# Side-chain changes in a nanobody modelled against Sphingorhabdus UPF0235

The starting design was a 118-residue nanobody (VHH), modelled against a patch of helix, loop and strand on the UPF0235 protein EUU25_02795 from Sphingorhabdus.

Target sequence: MSAAPSTQDIIALLNVEEEIRLRVVPGAKVERLAIENASLKIWIRTAPEDGKANKAVISLLAKTLKLPKGAVTIISGHTSRDKRVRITLI

Starting nanobody: EVQLLESGGGEVQPGGSLRLSCAASGFTISSPNNHWYRQAPGKQREWVSTITTGGMTFYAESVKGRFTISRDNAKNTLYLQMSSLRAEDTAVYYCARRKNGGTSTSVWGQGTLVTVKP

Computed backbone of the complex, before any changes:
């Protein structure tokens, strides 16, 4: 099992718009993150329904980056496993 | 109008140093996060470094320990101090920032060329 990516590794994925593409795996036994093919993959325990998955993605990503939840905004893919997220670094 | 203008590029021997400058106009350099990117001929543009509004700095692994990003608020200028330069650092270097608003648009300088001679 690979180690969790560092903050620096995740920041390297941001484009100049401070956005990152990610793939969500809902319903996982444990929450984790990995970088695969220059893209972020995120496992969450939550089922894929009712916006709960989006809240879990925001929470885990914000926690991992040590940012407030408000610094993480889903820009597109609210109903898709493929999402684009803006990260406001402070 | 928001503009960024890079300067300080040139030719340098391996192991040498250069300082790049990025003069900002139309905004205060400390108000957005600011970035350096580079693009070698025939390659995709790659991220080099970021300085945040709060002054935190981040670096690509390939330049960590050799490059230092900074800013001078009085001169409204972003800097990239490059040392221990290598042939693979040869590229056009760009400063950039995200444009504010609800759209994903960006502001780029025109670039400054750094050539590390073999």
């Amino acid at each position: 099992m690979s180690a969790a990516p560092s903050t620096q590794d995740i920041i390297a994925l941001l484009n100049v718009e401070e956005e990152i593409r990610l793939r969500v795996v809902p319903g996982a036994k444990v929450e984790r993150l990995a970088i695969e093919n220059a893209s972020l993959k995120i496992w969450i325990r939550t089922a894929p329904e009712d916006g709960k998955a989006n809240k879990a993605v925001i929470s885990l990503l914000a926690k991992t980056l040590k940012l407030p939840k408000g610094a993480v905004t889903i820009i597109s893919g609210h109903t898709s496993r493929d999402k684009r997220v803006r990260i406001t670094l402070i | 109008e928001v503009q960024l203008l890079e300067s300080g590029g040139g030719e340098v021997q391996p192991g040498g140093s250069l300082r790049l400058s990025c003069a900002a106009s139309g905004f205060t350099i400390s108000s957005p996060n600011n970035h350096w990117y580079r693009q070698a001929p025939g390659k995709q543009r790659e991220w080099v470094s970021t300085i945040t509004t709060g002054g935190m700095t981040f670096y690509a692994e390939s330049v960590k320990g050799r490059f230092t990003i900074s800013r001078d608020n009085a001169k409204n200028t972003l800097y990239l101090q490059m040392s221990s330069l290598r042939a693979e650092d040869t590229a056009v270097y760009y400063c950039a920032r995200r444009k504010n608003g609800g759209t994903s648009t960006s502001v780029w300088g025109q670039g400054t060329l750094v050539t590390v001679k073999p």

With each chain numbered sequentially, binder Y37, A96, S106 and W108 gathered around target V16. Binder W47 and F58 lay against target I11, and binder T52 against target L89 and I90. Binder N33 and H35 hydrogen-bonded to target E18, which also formed a salt bridge with binder R98.

All structures and rankings here were computed, and none reflects a measured affinity. Each design was compared with its parent sequence, the best one up to that point.

## 1. N33→M and T105→R

This design scored below the parent sequence and had no reliable pose. In CDR1, N33 had hydrogen-bonded to target E18 and the backbone of target L89, while T105 in CDR3 only grazed target E17. Methionine cannot replace those amide bonds, a plausible cost, although the changes were not separated.

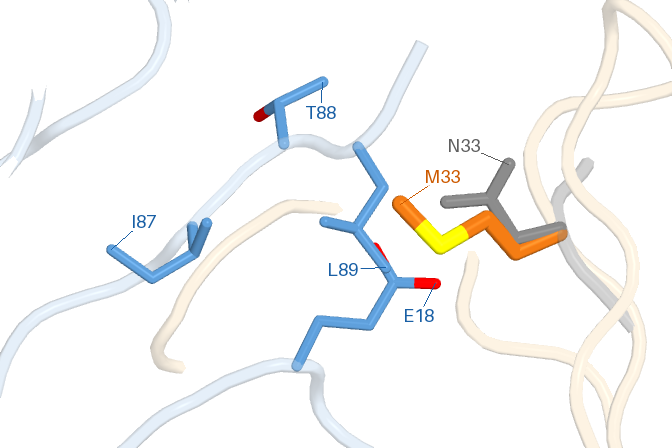
N33→M overlaid on the parent pose near target E18 and L89, with the old side chain gray, the new one orange and target residues blue. Each close-up shows one of several predicted models, with close polar atoms joined by dashes; the discussion ignores those that don't recur across predictions.

## 2. F58→M and R98→S

The pair ranked lower, with no dependable placement. It removed the CDR2 ring resting on target I11 and the CDR3 salt bridge to target E18. Serine did eliminate a positive charge near target R86, but any relief was apparently outweighed.

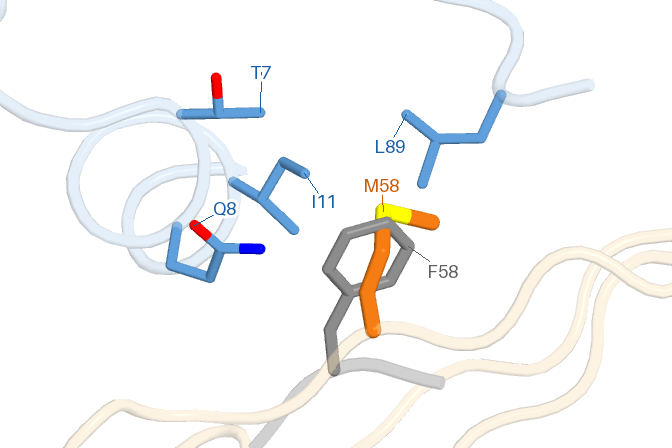
F58→M beside target Q8, I11 and L89.

## 3. M56→T and F58→Y

These two CDR2 changes scored far above the parent sequence and were carried forward. M56 had hardly reached target I90, whereas T56 sat against it and hydrogen-bonded to its backbone. Y58 kept the contact with target I11, added target L89 and also bonded to the I90 backbone.

Binder T50 now met target L89 too, while target E18 lost its hydrogen bond to binder H35 and its salt bridge to binder R98. That arginine's charge also moved away from target R86. A closer fit around the target's hydrophobic C-terminus, with hydroxyls available to its backbone, probably explained the gain, but neither change was tried alone.

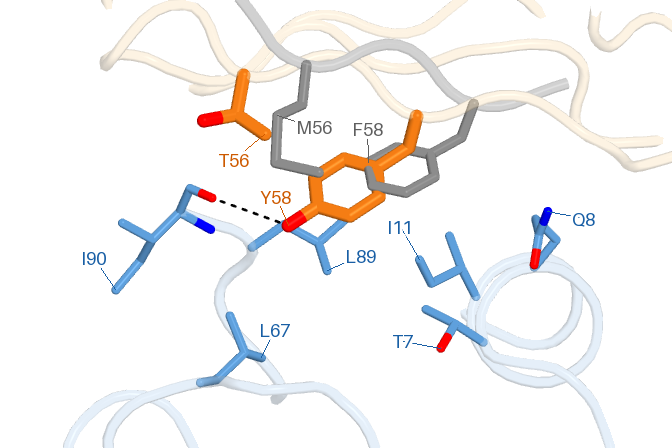
F58→Y and M56→T with target I11, L89 and I90.

## 4. N33→D, Y58→F and S104→T

The combination was predicted to be severely damaging and gave no trustworthy pose. Aspartate put a negative charge where N33 had bonded to acidic target E18, and phenylalanine lacked the hydroxyl that could reach the backbone of target I90. Either seemed a likelier cause than the change at S104, which had only brushed target E17.

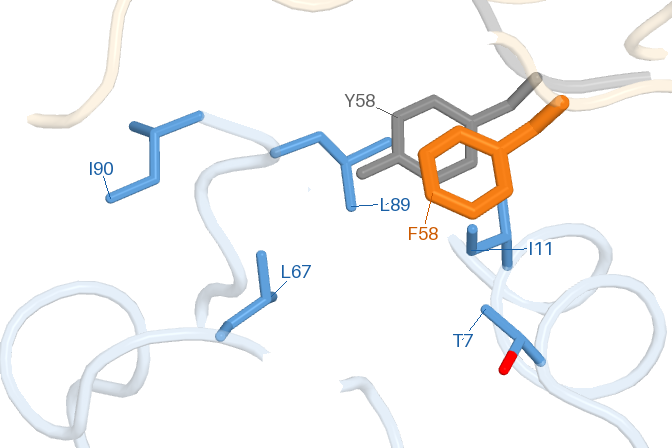
Y58→F near target I11, L89 and I90.

## 5. T50→F and S106→R

This variant ranked far lower and could not be placed with confidence. T50 had rested on target L89, and S106 had lain against target V16 with a backbone hydrogen bond to target E17. Both small residues were already touching the target, so the larger replacements may have had no room.

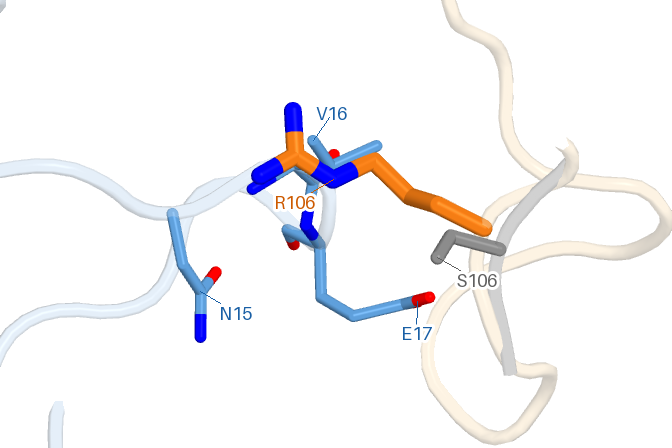
S106→R superimposed on the parent pose beside target N15, V16 and E17.

## 6. Y58→V

On its own, Y58→V scored far below the parent sequence, and no convincing pose emerged. Tyrosine had spanned target I11 and L89 while bonding to the backbone of target I90. Valine is hydrophobic but short and has no hydroxyl, suggesting that this site needed reach, a hydrogen bond or both.

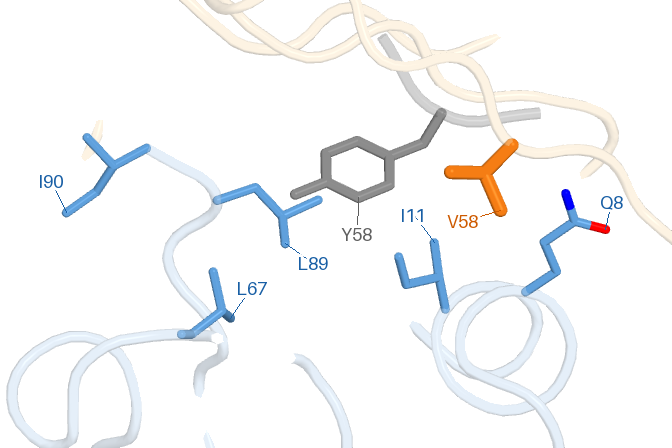
Y58→V with target I11, L89 and I90.

## 7. T50→W, Y59→Q and T105→H

These changes ranked much lower, leaving the binding mode uncertain. Y59 had made only glancing contact with target Q8, and T105 had bonded to target E17 through backbone, which histidine could in principle preserve. Crowding of target L89 by binder W50 was a reasonable suspect, though bulk at position 50 was not tested alone.

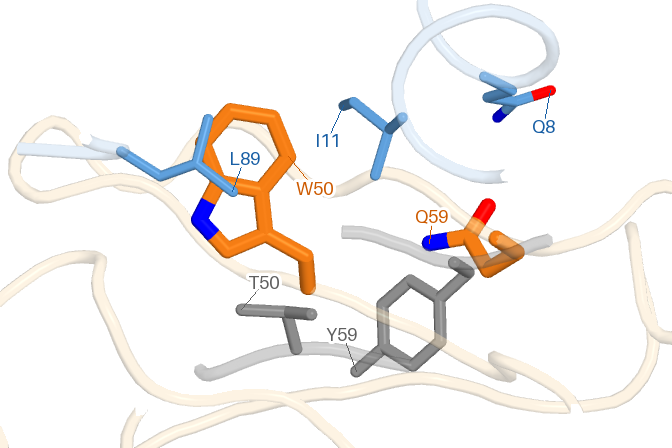
T50→W and Y59→Q near target Q8, I11 and L89.

## 8. T52→Y and S106→R

The design scored far below its parent and lacked a credible pose. T52 had fitted against target L89 and I90, and S106 against target V16, so either enlargement could have disrupted the fit. Arginine might look attractive near acidic target E17, but both designs containing S106→R fared badly, each alongside another bulky change.

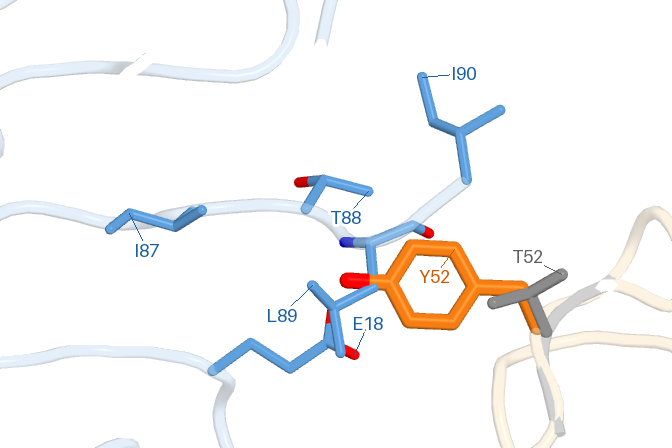
T52→Y laid onto the parent pose near target E18, L89 and I90.

## 9. R98→I

This single change was predicted to be damaging. Arginine had lain against target E17, while isoleucine touched target V16 and E18. Meanwhile, binder A96 lost its packing against V16, and binder N33 its packing against E18. The branched side chain seemed to win its contacts at its neighbours' expense, and it removed a positive charge from an acidic patch.

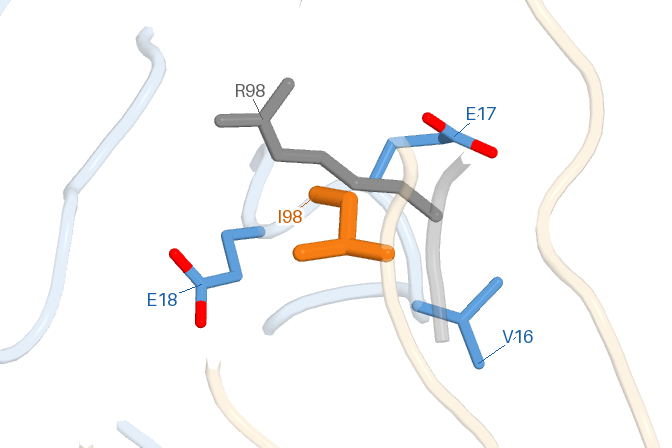
R98→I beside target V16, E17 and E18.

## 10. T56→F, R98→H and T105→K

Together these ranked far lower, and the complex could not be modelled reliably. Phenylalanine removed the small hydroxyl side chain beside target I90, and histidine replaced the arginine on target E17 with a shorter, mostly neutral ring. Lysine at binder position 105 offered a positive charge near E17, but the combination left its effect unknown.

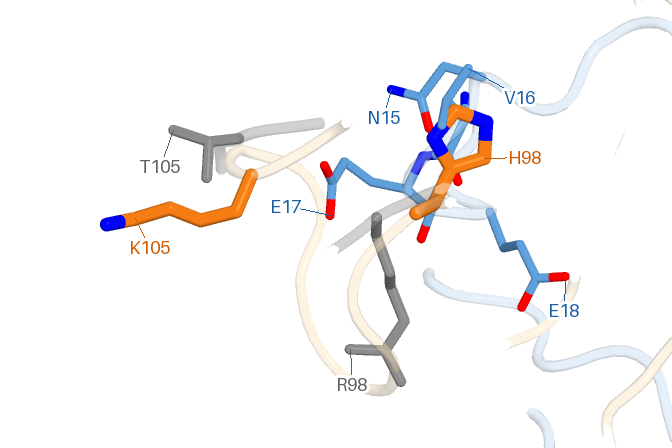
R98→H and T105→K overlaid on the parent pose with target V16, E17 and E18.

## 11. R97→M

R97→M scored above the parent sequence and was kept. Both side chains at this CDR3 position barely reached target V16. The only new interaction brought the charge of binder R98 close to target R86, hardly a favourable pairing, so the contacts did not explain the gain.

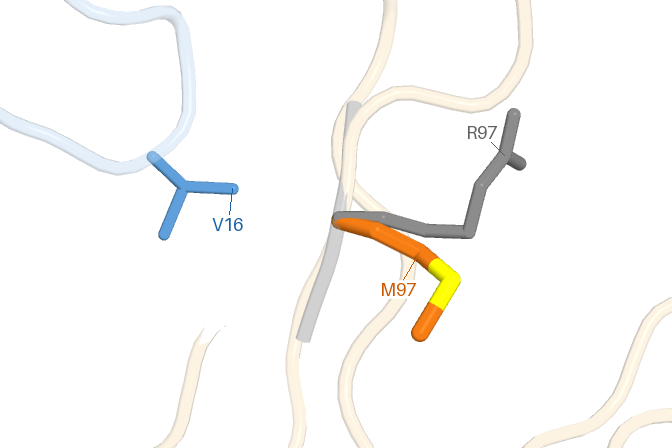
R97→M near target V16.

## 12. P32→G, M97→R and K99→L

This set was predicted to be advantageous and became the parent sequence, restoring arginine at position 97. Binder positions 32 and 99 had no persistent target contact before or after, and position 97 still just grazed target V16.

Binder R98 gained packing against target E18 and R86, while binder N33 and H35 lost their contacts with E18. Since the result differed from design 3 only by P32→G and K99→L, that pair accounted for its advantage over that design, perhaps by letting CDR1 and CDR3 settle differently.

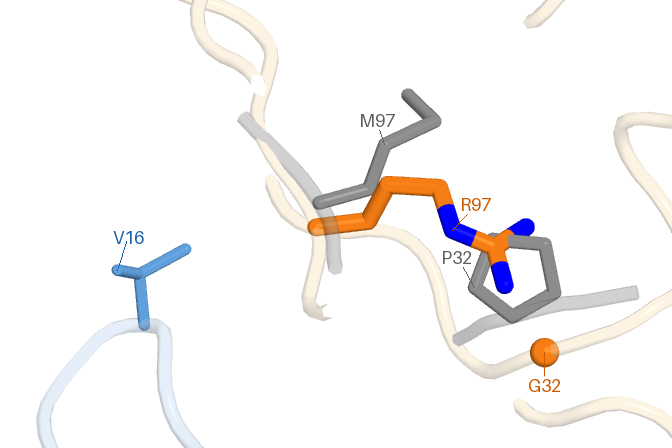
M97→R and P32→G, with target V16 drawn.

## 13. R98→K and S106→M

The double change ranked far lower, without a well-defined pose. R98 had touched target E17, E18 and R86, and S106 had combined packing against target V16 with a hydrogen bond to E17. Lysine kept the charge but lost the flat guanidinium group, while methionine added bulk and removed a hydroxyl. Either could have been responsible.

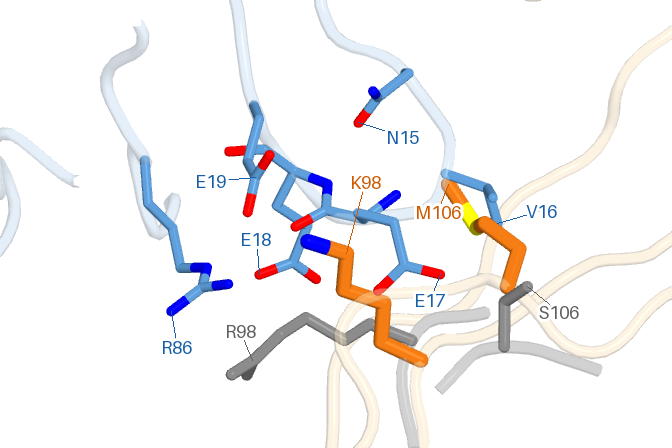
R98→K and S106→M placed on the parent pose near target V16, E17, E18 and R86.

## 14. S104→N

S104→N was predicted to be tolerated, scoring about level with the parent sequence, and was not carried forward. Serine had scarcely touched target E17, and asparagine made no lasting contact, as expected for a position at the edge of the interface.

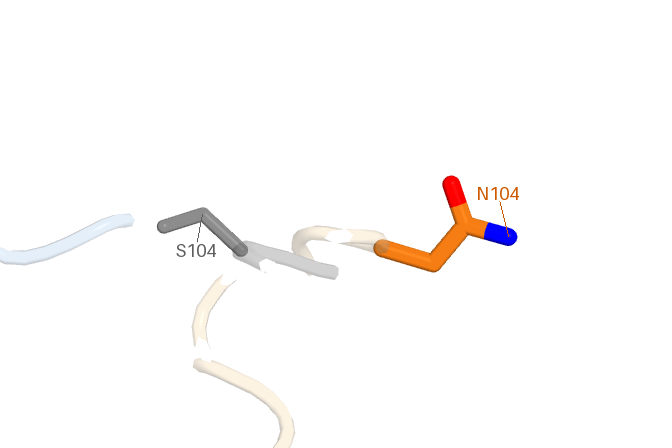
S104→N with the parent binder laid onto the new pose and no target residue close enough to draw.

## 15. R98→P, G101→A and S104→D

This design scored below the parent sequence. Proline only skimmed target V16 and E17, giving up arginine's broader packing, and binder position 101 stayed out of steady contact. D104 formed a salt bridge with target R84 but also approached the like charge of target E19.

Binder N33 and H35 regained contact with target E18, and binder Y37 hydrogen-bonded to the backbone of target V16. These additions apparently did not offset the costs, which may have included proline's constraint on CDR3.

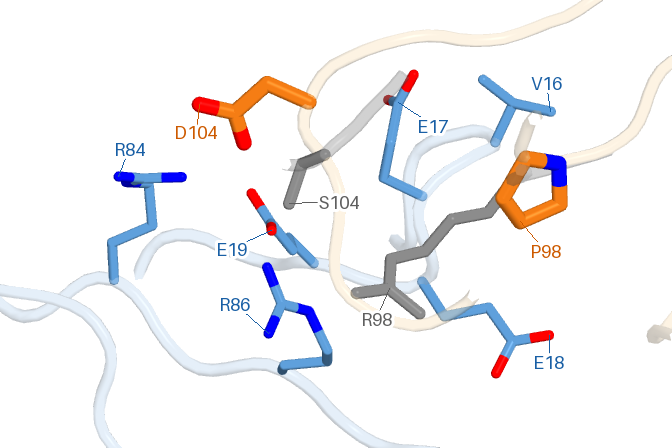
R98→P and S104→D with target V16, E17, E19, R84 and R86.

## 16. N33→F

Alone, N33→F was predicted to be strongly damaging, and no reliable pose remained. In this parent, N33 no longer contacted target E18 but still hydrogen-bonded to the backbone of target L89. Phenylalanine could not supply that side-chain bond and may also have been too large for the site.

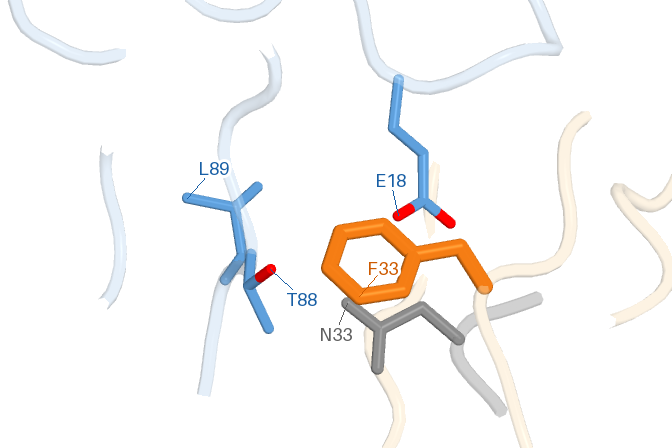
N33→F beside target E18, T88 and L89.

## The best design and what the target favoured

Design 12 was the best overall. It carried P32→G, M56→T, F58→Y and K99→L, ranked far higher than the start and had a confidently predicted interface.

Final nanobody: EVQLLESGGGEVQPGGSLRLSCAASGFTISSGNNHWYRQAPGKQREWVSTITTGGTTYYAESVKGRFTISRDNAKNTLYLQMSSLRAEDTAVYYCARRLNGGTSTSVWGQGTLVTVKP

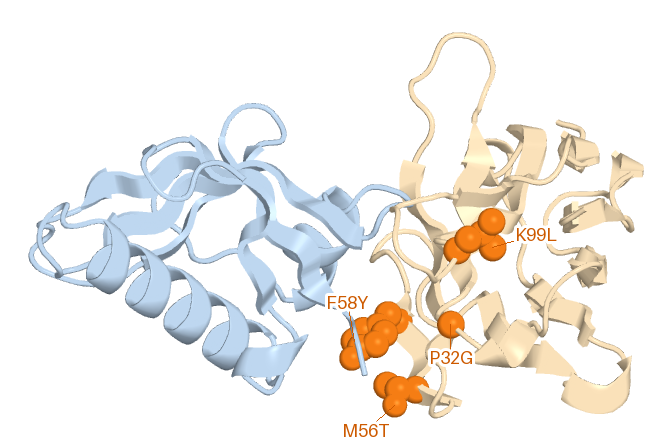
The final complex, with the target pale blue, the binder pale orange and side chains that differ from the start as orange spheres.

The predictions favoured a binder that combined packing and backbone hydrogen bonds at target L89 and I90. That meant tyrosine at binder position 58, which also reached target I11, small threonines at 50, 52 and 56, and asparagine at 33. Framework aromatics covered the other hydrophobic sites, with binder W47 on target I11 and A12, and binder Y37 and W108 on target V16.

Along target V16 to E18, the preferred binder residues were a small serine at 106 and arginine at 98, despite the latter's proximity to target R86. Single changes argued against valine at 58, phenylalanine at 33 and isoleucine at 98. Bulky residues at binder positions 50, 52 and 106, and phenylalanine at 56, also looked best avoided, although that evidence came only from combined changes.